The binder covered a mostly helical surface of an ABM domain-containing protein from Nocardiopsaceae, where several arginines surrounded a pair of histidines, a proline and a leucine. All structures were computed, and each verdict reflects a predicted interface score rather than a measured affinity.

Target sequence: MNPVALVISIRVLPGRRDAFLRGISRNAANALRHEPGCRRFDVVGDPTDENAFWVYEVFADEDALAAHRRTPHFLRWQREKAELVVPDSQVDRLGPLLVGGA

Starting binder sequence: MKKKEIKKALKKVKKLFKKAEKDQSKAKKFLKYVKKLRKKIDPESIDGLAAIDWLIETVELLMKMPPGSKEAKKALELIDSQLDDVFDPLLED

Predicted structure:
């Protein structure tokens, strides 16, 4: 099975940038360090808008992504994120990783 | 459960987990306590139930693994990393 890639765009509420980066950093670190199915987790800033971000995640397969979404650290991050992000600004695009990977 | 009870439960969960981490045969006692705690969680606490059920399921998987194996060690490290987050939804109003 191909790895799955998740490409996210998201906007953060004014004044919440540092909290967002701390929270997503903790989620990313837990995933990379403790989930064998997490292959990549990058947070990319928008040079034209300090409150806009892209997140690039790669998991070994769909089951690995589902497992990530059931972890307590992910669930906690989802609750924290709800207070930090512009409502309805998160767009997720999921697909098989056809070229690349590490 | 009130916040005071939840904080006390987390402290006990950490103590029991530390024992299971040193001696995997004690994972059964740890699981017993976690299952007892699950019975006290508000049925409408969706996130709290999901987190505790994840812990129960993960400990059950650990108990099927050979003690001291790489697999068991990874499961123990994962559980250890999640204990605070398991209780996070129960501490939120």
């Amino acid at each position: 099975m191909n790895p799955v890639a998740l490409v996210i765009s998201i906007r953060v509420l004014p004044g919440r940038r540092d909290a967002f980066l701390r929270g997503i950093s903790r989620n990313a670190a837990n995933a990379l360090r403790h989930e064998p199915g997490c292959r990549r987790f990058d947070v990319v800033g928008d040079p034209t808008d300090e409150n806009a971000f892209w997140v690039y995640e790669v998991f070994a397969d769909e089951d690995a992504l589902a497992a990530h979404r059931r972890t307590p650290h992910f669930l906690r991050w989802q609750r924290e994120k709800a207070e930090l992000v512009v409502p309805d600004s998160q767009v997720d695009r999921l697909g098989p990783l056809l070229v690349g990977g590490a | 459960m009130k916040k005071k009870e939840i904080k006390k439960a987390l402290k006990k969960v950490k103590k029991l987990f530390k024992k299971a981490e040193k001696d995997q045969s004690k994972a059964k006692k740890f699981l017993k306590y976690v299952k007892k705690l699950r019975k006290k969680i508000d049925p409408e606490s969706i996130d709290g139930l999901a987190a505790i059920d994840w812990l129960i399921e993960t400990v059950e998987l650990l108990m099927k693994m050979p003690p001291g194996s790489k697999e068991a060690k990874k499961a123990l490290e994962l559980i250890d990393s999640q204990l605070d987050d398991v209780f996070d939804p129960l501490l939120e109003d």

The starting design was a 93-residue minibinder that met the target mainly through helix 4. Its S81 lay against target H34, Q82 and V86 against target P72, and the acidic D85, D88 and E92 faced target R26, R76 and R79. From helix 3, W54 covered target R70, T71 and P72, while E57 paired with R70. Each mutant was made from the best design so far, the incumbent, and compared with it. All mutations were in the binder.

The P89->V mutant was expected to be a stronger binder than the starting design. In helix 4, proline had rested on target R79, whereas valine lay against target L75 and R76. A salt bridge to R79 was lost from binder D88 and gained at D93. Valine probably offered a useful nonpolar partner for the leucine, and it also restored the backbone amide hydrogen that proline lacks. This mutant became the incumbent.

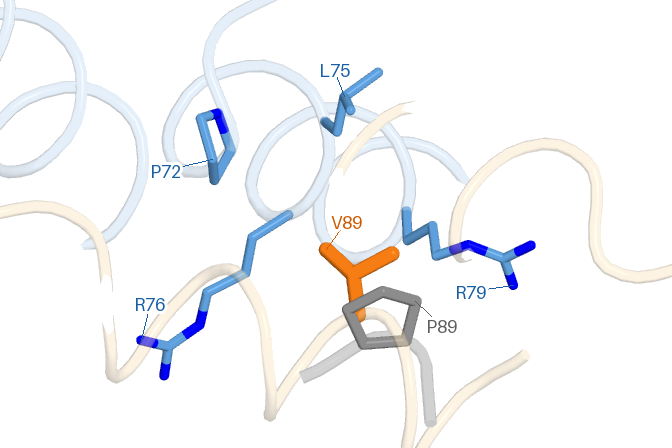
P89->V beside target P72, L75, R76 and R79, with the old side chain gray, the new one orange and target residues blue. Here and below, any dashes link polar atoms that lie close in one sampled model; the discussion ignores those that don't recur across predictions.

S45->D/D85->E was far less likely to bind, by the model. Binder S45, in a loop, had made no lasting contact, while D85 had touched target P72 and H73 and formed a salt bridge with R76. The mutant could not be placed reliably on the target, so the added loop charge and the longer acid could not be judged separately.

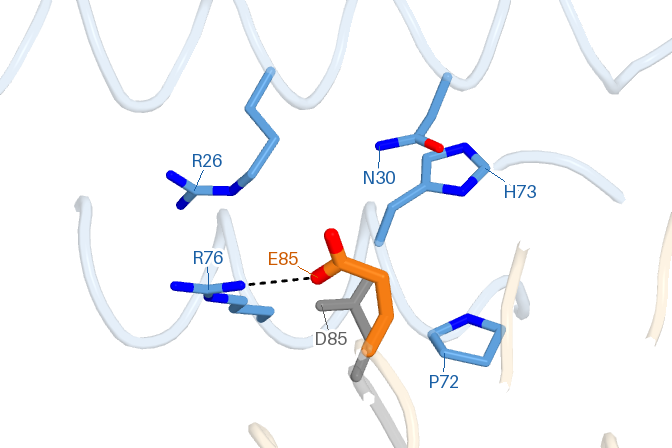
D85->E with target R26, N30, P72, H73 and R76.

By the score, E77->I/V86->M was inferior. Both positions lay in helix 4 and kept their partners: residue 77 grazed target H34, and residue 86 rested on target P72. Flexible methionine may have fitted the proline ring less well than compact valine, but the contacts did not explain the decline.

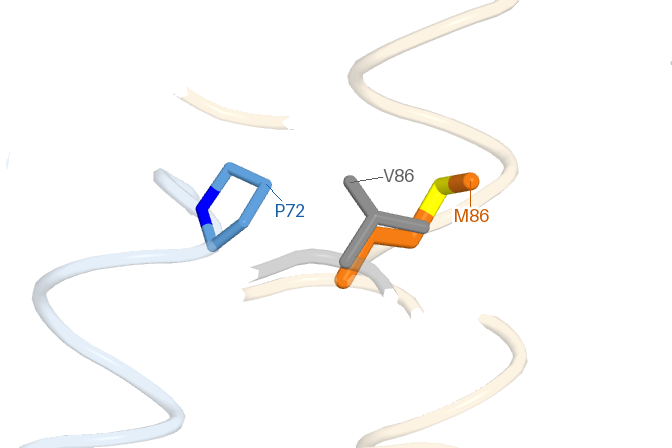
V86->M with target P72.

Q82->E/D85->N was level with the incumbent by the score and was not kept. Like glutamine, E82 lay against target P72 and H73 and hydrogen-bonded to H73, including its backbone. N85 replaced the salt bridge to target R76 with a hydrogen bond, and binder E92 came to rest on target R79. The pair moved a negative charge along one helical turn, which may have preserved the overall match to this basic surface.

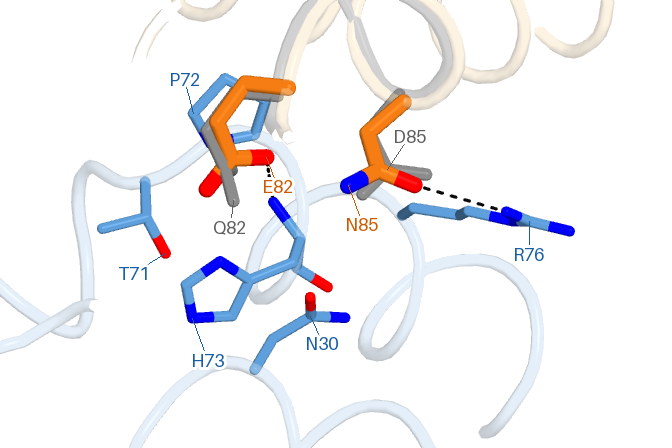
Q82->E/D85->N with target N30, T71, P72, H73 and R76.

W54->H/D88->Y was expected to be a much weaker binder. Tryptophan had spread across target R70, T71 and P72, and D88 had formed a salt bridge with target R76. No dependable complex emerged for the mutant. A smaller, more polar ring at 54 or a bulky one at 88 could each have been responsible.

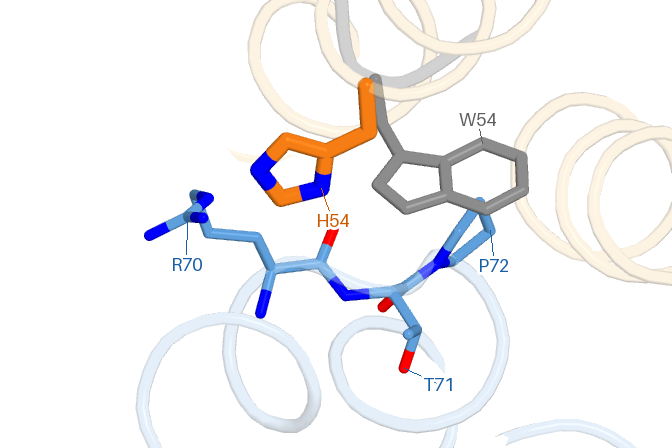
W54->H, overlaid on the earlier design's pose, with target R70, T71 and P72.

The model rated V86->Q/D88->M far less likely to bind and gave it no clear position on the target. These mutations put a polar amide where valine had met target P72 and a long neutral chain where aspartate had paired with target R76. Glutamine plausibly suited the nonpolar ring poorly, although its effect was not isolated.

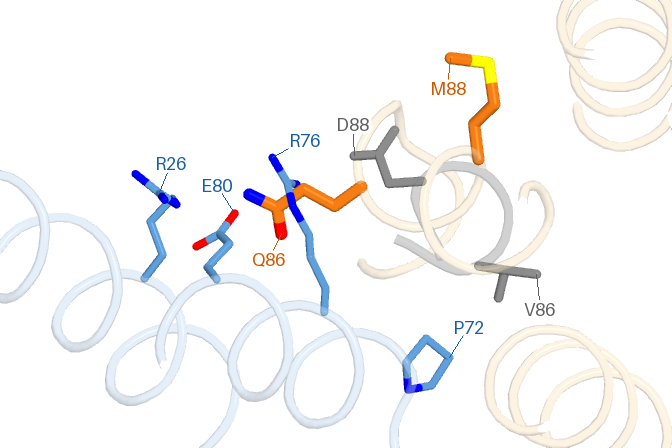
V86->Q/D88->M, overlaid on the earlier design's pose, with target R26, P72, R76 and E80.

A50->P was about as likely to bind as the incumbent, by the model, and was not adopted. Either residue, early in helix 3, only brushed target L75, and the mutant added a backbone hydrogen bond between binder V89 and target R79. Helices often accept proline near their start, which may explain the tolerance.

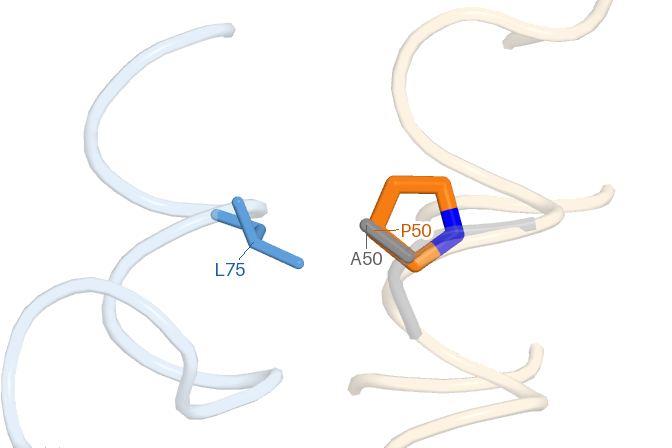
A50->P with target L75.

At the next position, A51->I was inferior by the score. Alanine had only skimmed target P72 and L75, whereas isoleucine pressed against both, and the backbone hydrogen bond from binder V89 to target R79 appeared again. More nonpolar contact was therefore not enough. The branched side chain may have crowded a space better suited to alanine.

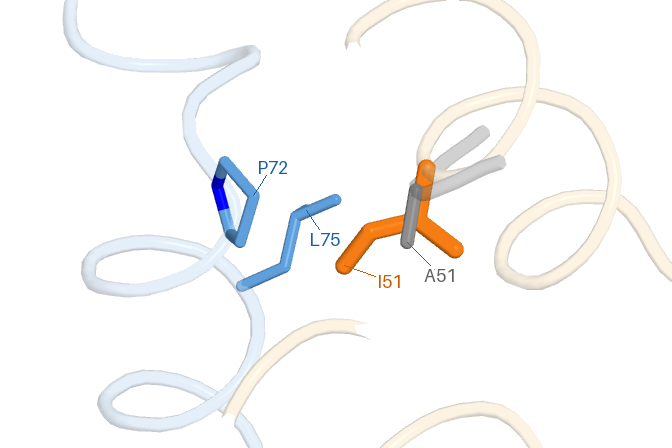
A51->I with target P72 and L75.

E77->K/L78->T made little difference to the score, and the incumbent stayed. Lysine grazed target H34 as glutamate had, and threonine took over leucine's contact with the same histidine. In this design, neither the charge at 77 nor the bulk of leucine at 78 appeared essential.

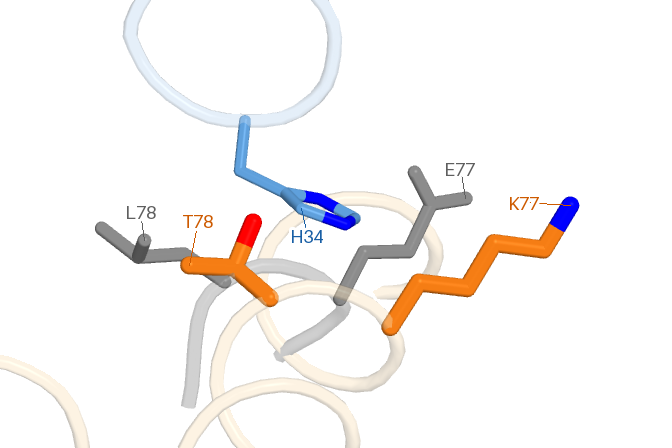
E77->K/L78->T with target H34.

L78->Y/D85->E was expected to be a stronger binder. Tyrosine lay against target H34, as leucine had, but offered an aromatic ring to the imidazole. E85 kept the contacts with target P72, H73 and R76 and, being one methylene longer, also reached R26 to form a salt bridge. Binder E77 settled against H34, S81 hydrogen-bonded to it, and E92 met target R79. Both mutations were carried forward in the new incumbent.

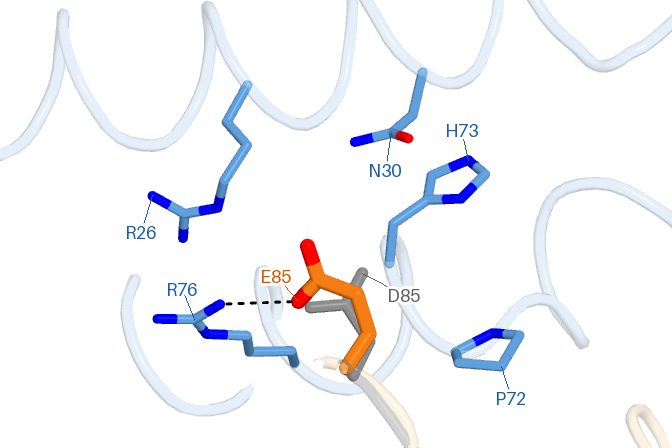
D85->E with target R26, N30, P72, H73 and R76.

Y78->Q/V86->K was far inferior by the score, and its placement on the target was uncertain. It removed the aromatic ring beside target H34 and replaced the valine on target P72 with a cation. Lysine seemed a poor match for a nonpolar spot among arginines, but either mutation could have caused the drop.

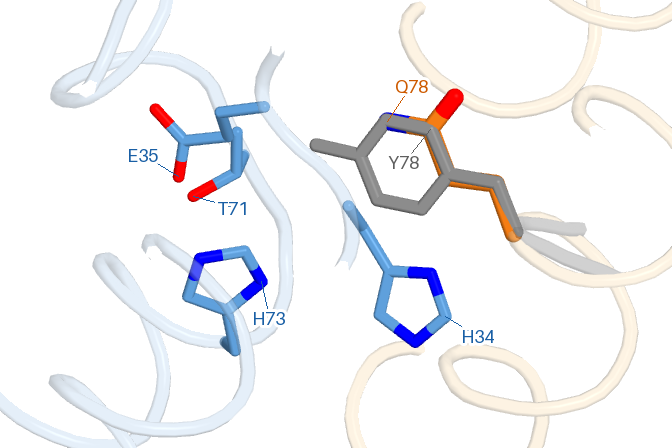
Y78->Q, overlaid on the earlier design's pose, with target H34, E35, T71 and H73.

With V86->Y/D93->E, the design was much less likely to bind, by the model. V86 had sat on target P72, and D93, in the loop ending the binder, had formed a salt bridge with target R79. No reliable binding arrangement was found. Because glutamate preserved the charge, crowding by tyrosine was the more natural explanation, though an untested one.

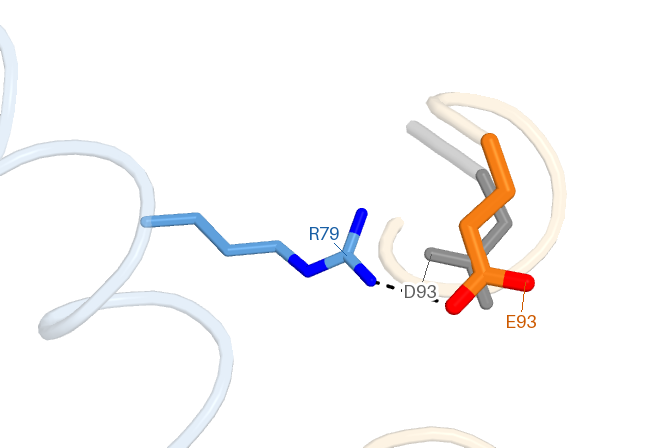
D93->E with target R79.

L37->F/E77->K was expected to be a far weaker binder. Residue 37, in helix 2, had no persistent target contact in either form. In this incumbent, E77 had formed a salt bridge with target R33 and leaned on H34; lysine lost the bridge and only brushed the histidine. A new backbone hydrogen bond between binder V89 and target R79 did not compensate. E77->K had been tolerated alongside L78->T when there was no bridge to lose, suggesting that the charge now mattered, although F37 might also have disturbed the binder's fold.

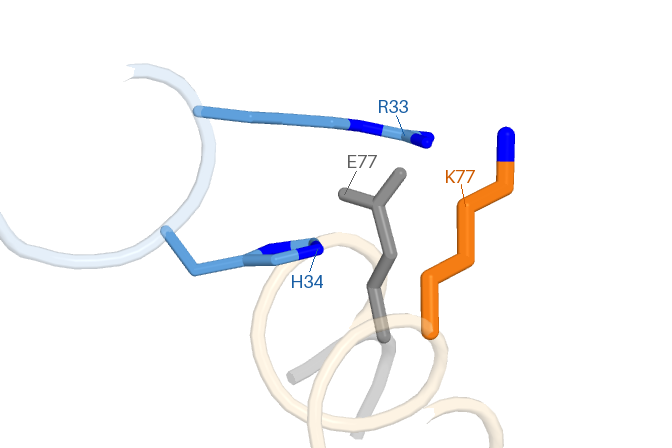
E77->K with target R33 and H34.

The single mutation E85->K proved far inferior by the score. Glutamate had bridged target R26 and R76 while touching P72 and H73, and with lysine the model found no convincing complex. Repulsion between like charges was the probable cause, consistent with the earlier tolerance of aspartate and, alongside E82, neutral asparagine.

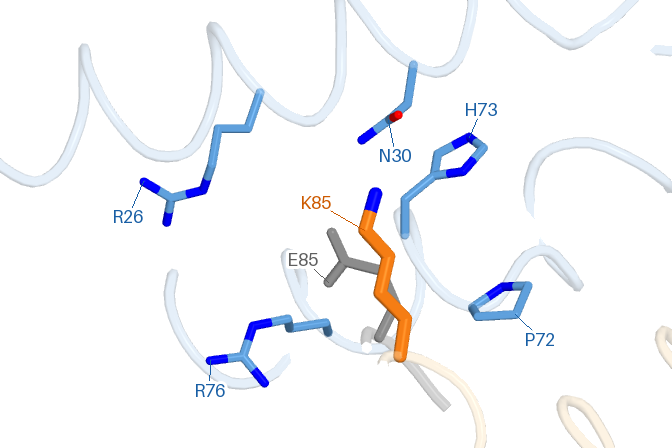
E85->K with target R26, N30, P72, H73 and R76.

Q82->R/D93->E was, by the model, far less likely to bind, and it lacked a well-defined pose. Q82 had lain against target P72 and H73, hydrogen-bonding to N30 and the H73 backbone, and D93 had paired with target R79. Arginine was probably too long or too positive for a site that had accepted glutamate. However, D93->E had now appeared in two sharply poorer mutants and could not be cleared.

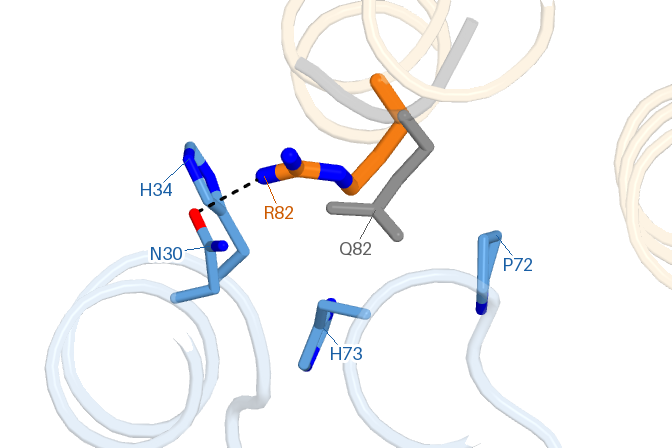
Q82->R with target N30, H34, P72 and H73.

W54->Y/E77->K was expected to be a weaker binder. Tryptophan had covered target T71 and P72, whereas tyrosine touched R70 and T71 and left the proline. K77 gave up target R33 and H34 and met P36 instead. The binder as a whole had shifted, so these contacts described a different pose, and neither mutation could be blamed alone.

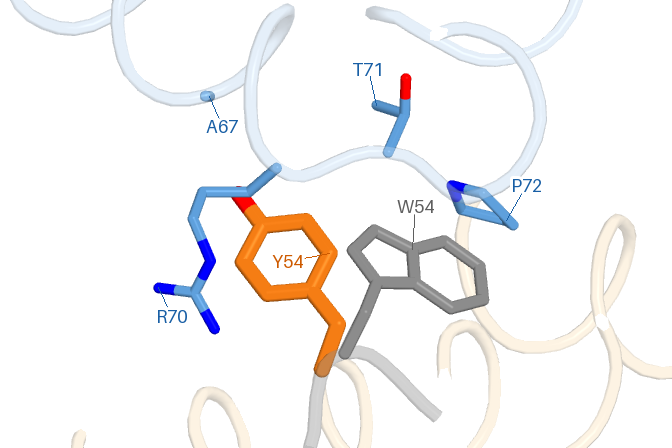
W54->Y with target A67, R70, T71 and P72.

The reversion Y78->L was far inferior by the score. Without the tyrosine against target H34, the binder could no longer be positioned with confidence. This isolated Y78 as important in the presence of E85, although leucine and threonine had served alongside D85. It also showed that D85->E without tyrosine was unfavorable, so S45->D was not needed to explain that earlier decline. Positions 78 and 85 appeared to be coupled, perhaps because the ring steadied a pose that accommodated the longer acid.

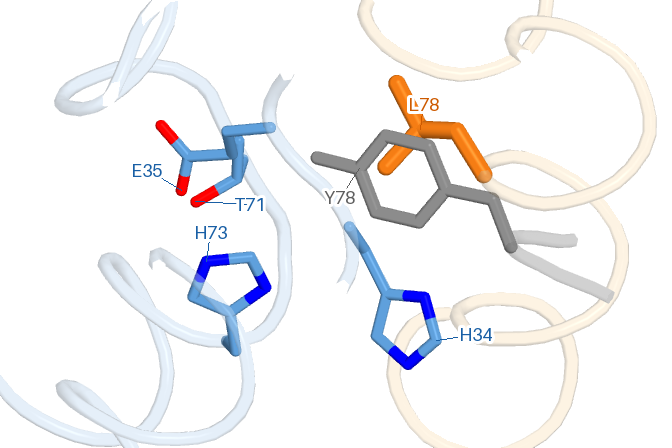
Y78->L with target H34, E35, T71 and H73.

D47->L/D88->A was more likely to bind, by the model. D47, in helix 3, had formed a salt bridge with target R79, and D88 another with target R76. Leucine and alanine gave up these bridges but still lay against the same arginines, and binder V89 gained a backbone hydrogen bond to R79. Nonpolar contact with the arginine side chains may have sufficed because E85 and D93 still supplied countercharges. The two mutations were not tested separately, and both were kept.

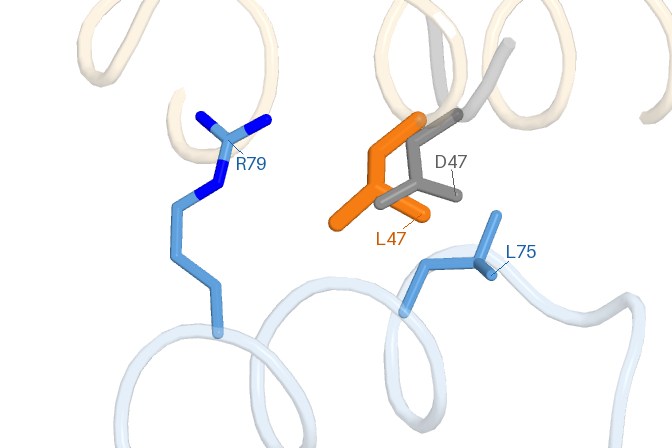
D47->L with target L75 and R79.

This mutant, D47->L/L78->Y/D85->E/D88->A/P89->V relative to the start, was the best overall. It had a confidently modelled interface and was expected to be a far stronger binder than the starting design.

Final binder sequence: MKKKEIKKALKKVKKLFKKAEKDQSKAKKFLKYVKKLRKKIDPESILGLAAIDWLIETVELLMKMPPGSKEAKKALEYIDSQLDEVFAVLLED

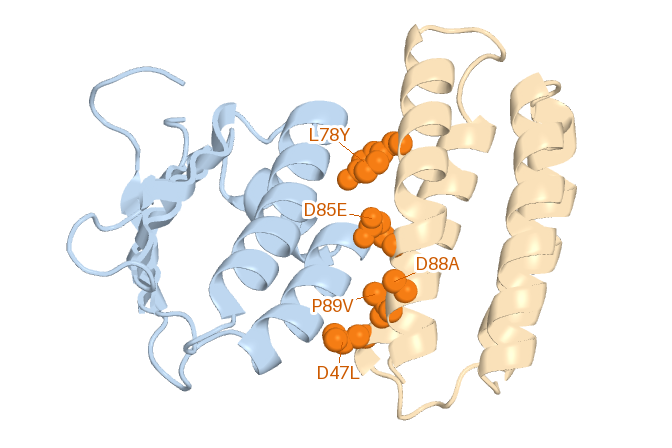
The whole final complex, with the target pale blue, the binder pale orange and side chains that differ from the start as orange spheres.

For this target, the predictions favored an interface carried by helix 4, with acids at selected positions. Binder E85 paired with target R26 and R76, E77 with R33, and D93 with R79, while nonpolar L47 and A88 were accepted together against R79 and R76. Target H34 was best served by aromatic Y78, which was needed alongside E85, and by a hydrogen bond from binder S81. At position 82, glutamine or a similarly shaped hydrogen-bonding side chain suited target H73. Target T71, P72, L75 and R76 received nonpolar cover from binder W54, V86 and V89, with single-mutation support for valine over proline at 89.

The predictions most directly disfavored lysine at binder position 85, isoleucine at 51, and leucine at 78 when 85 was glutamate. Evidence from paired mutations also argued against larger or polar residues at 86, smaller rings at 54, bulky residues at 88, arginine at 82, glutamate at 93, and lysine at 77 once that position had engaged target R33.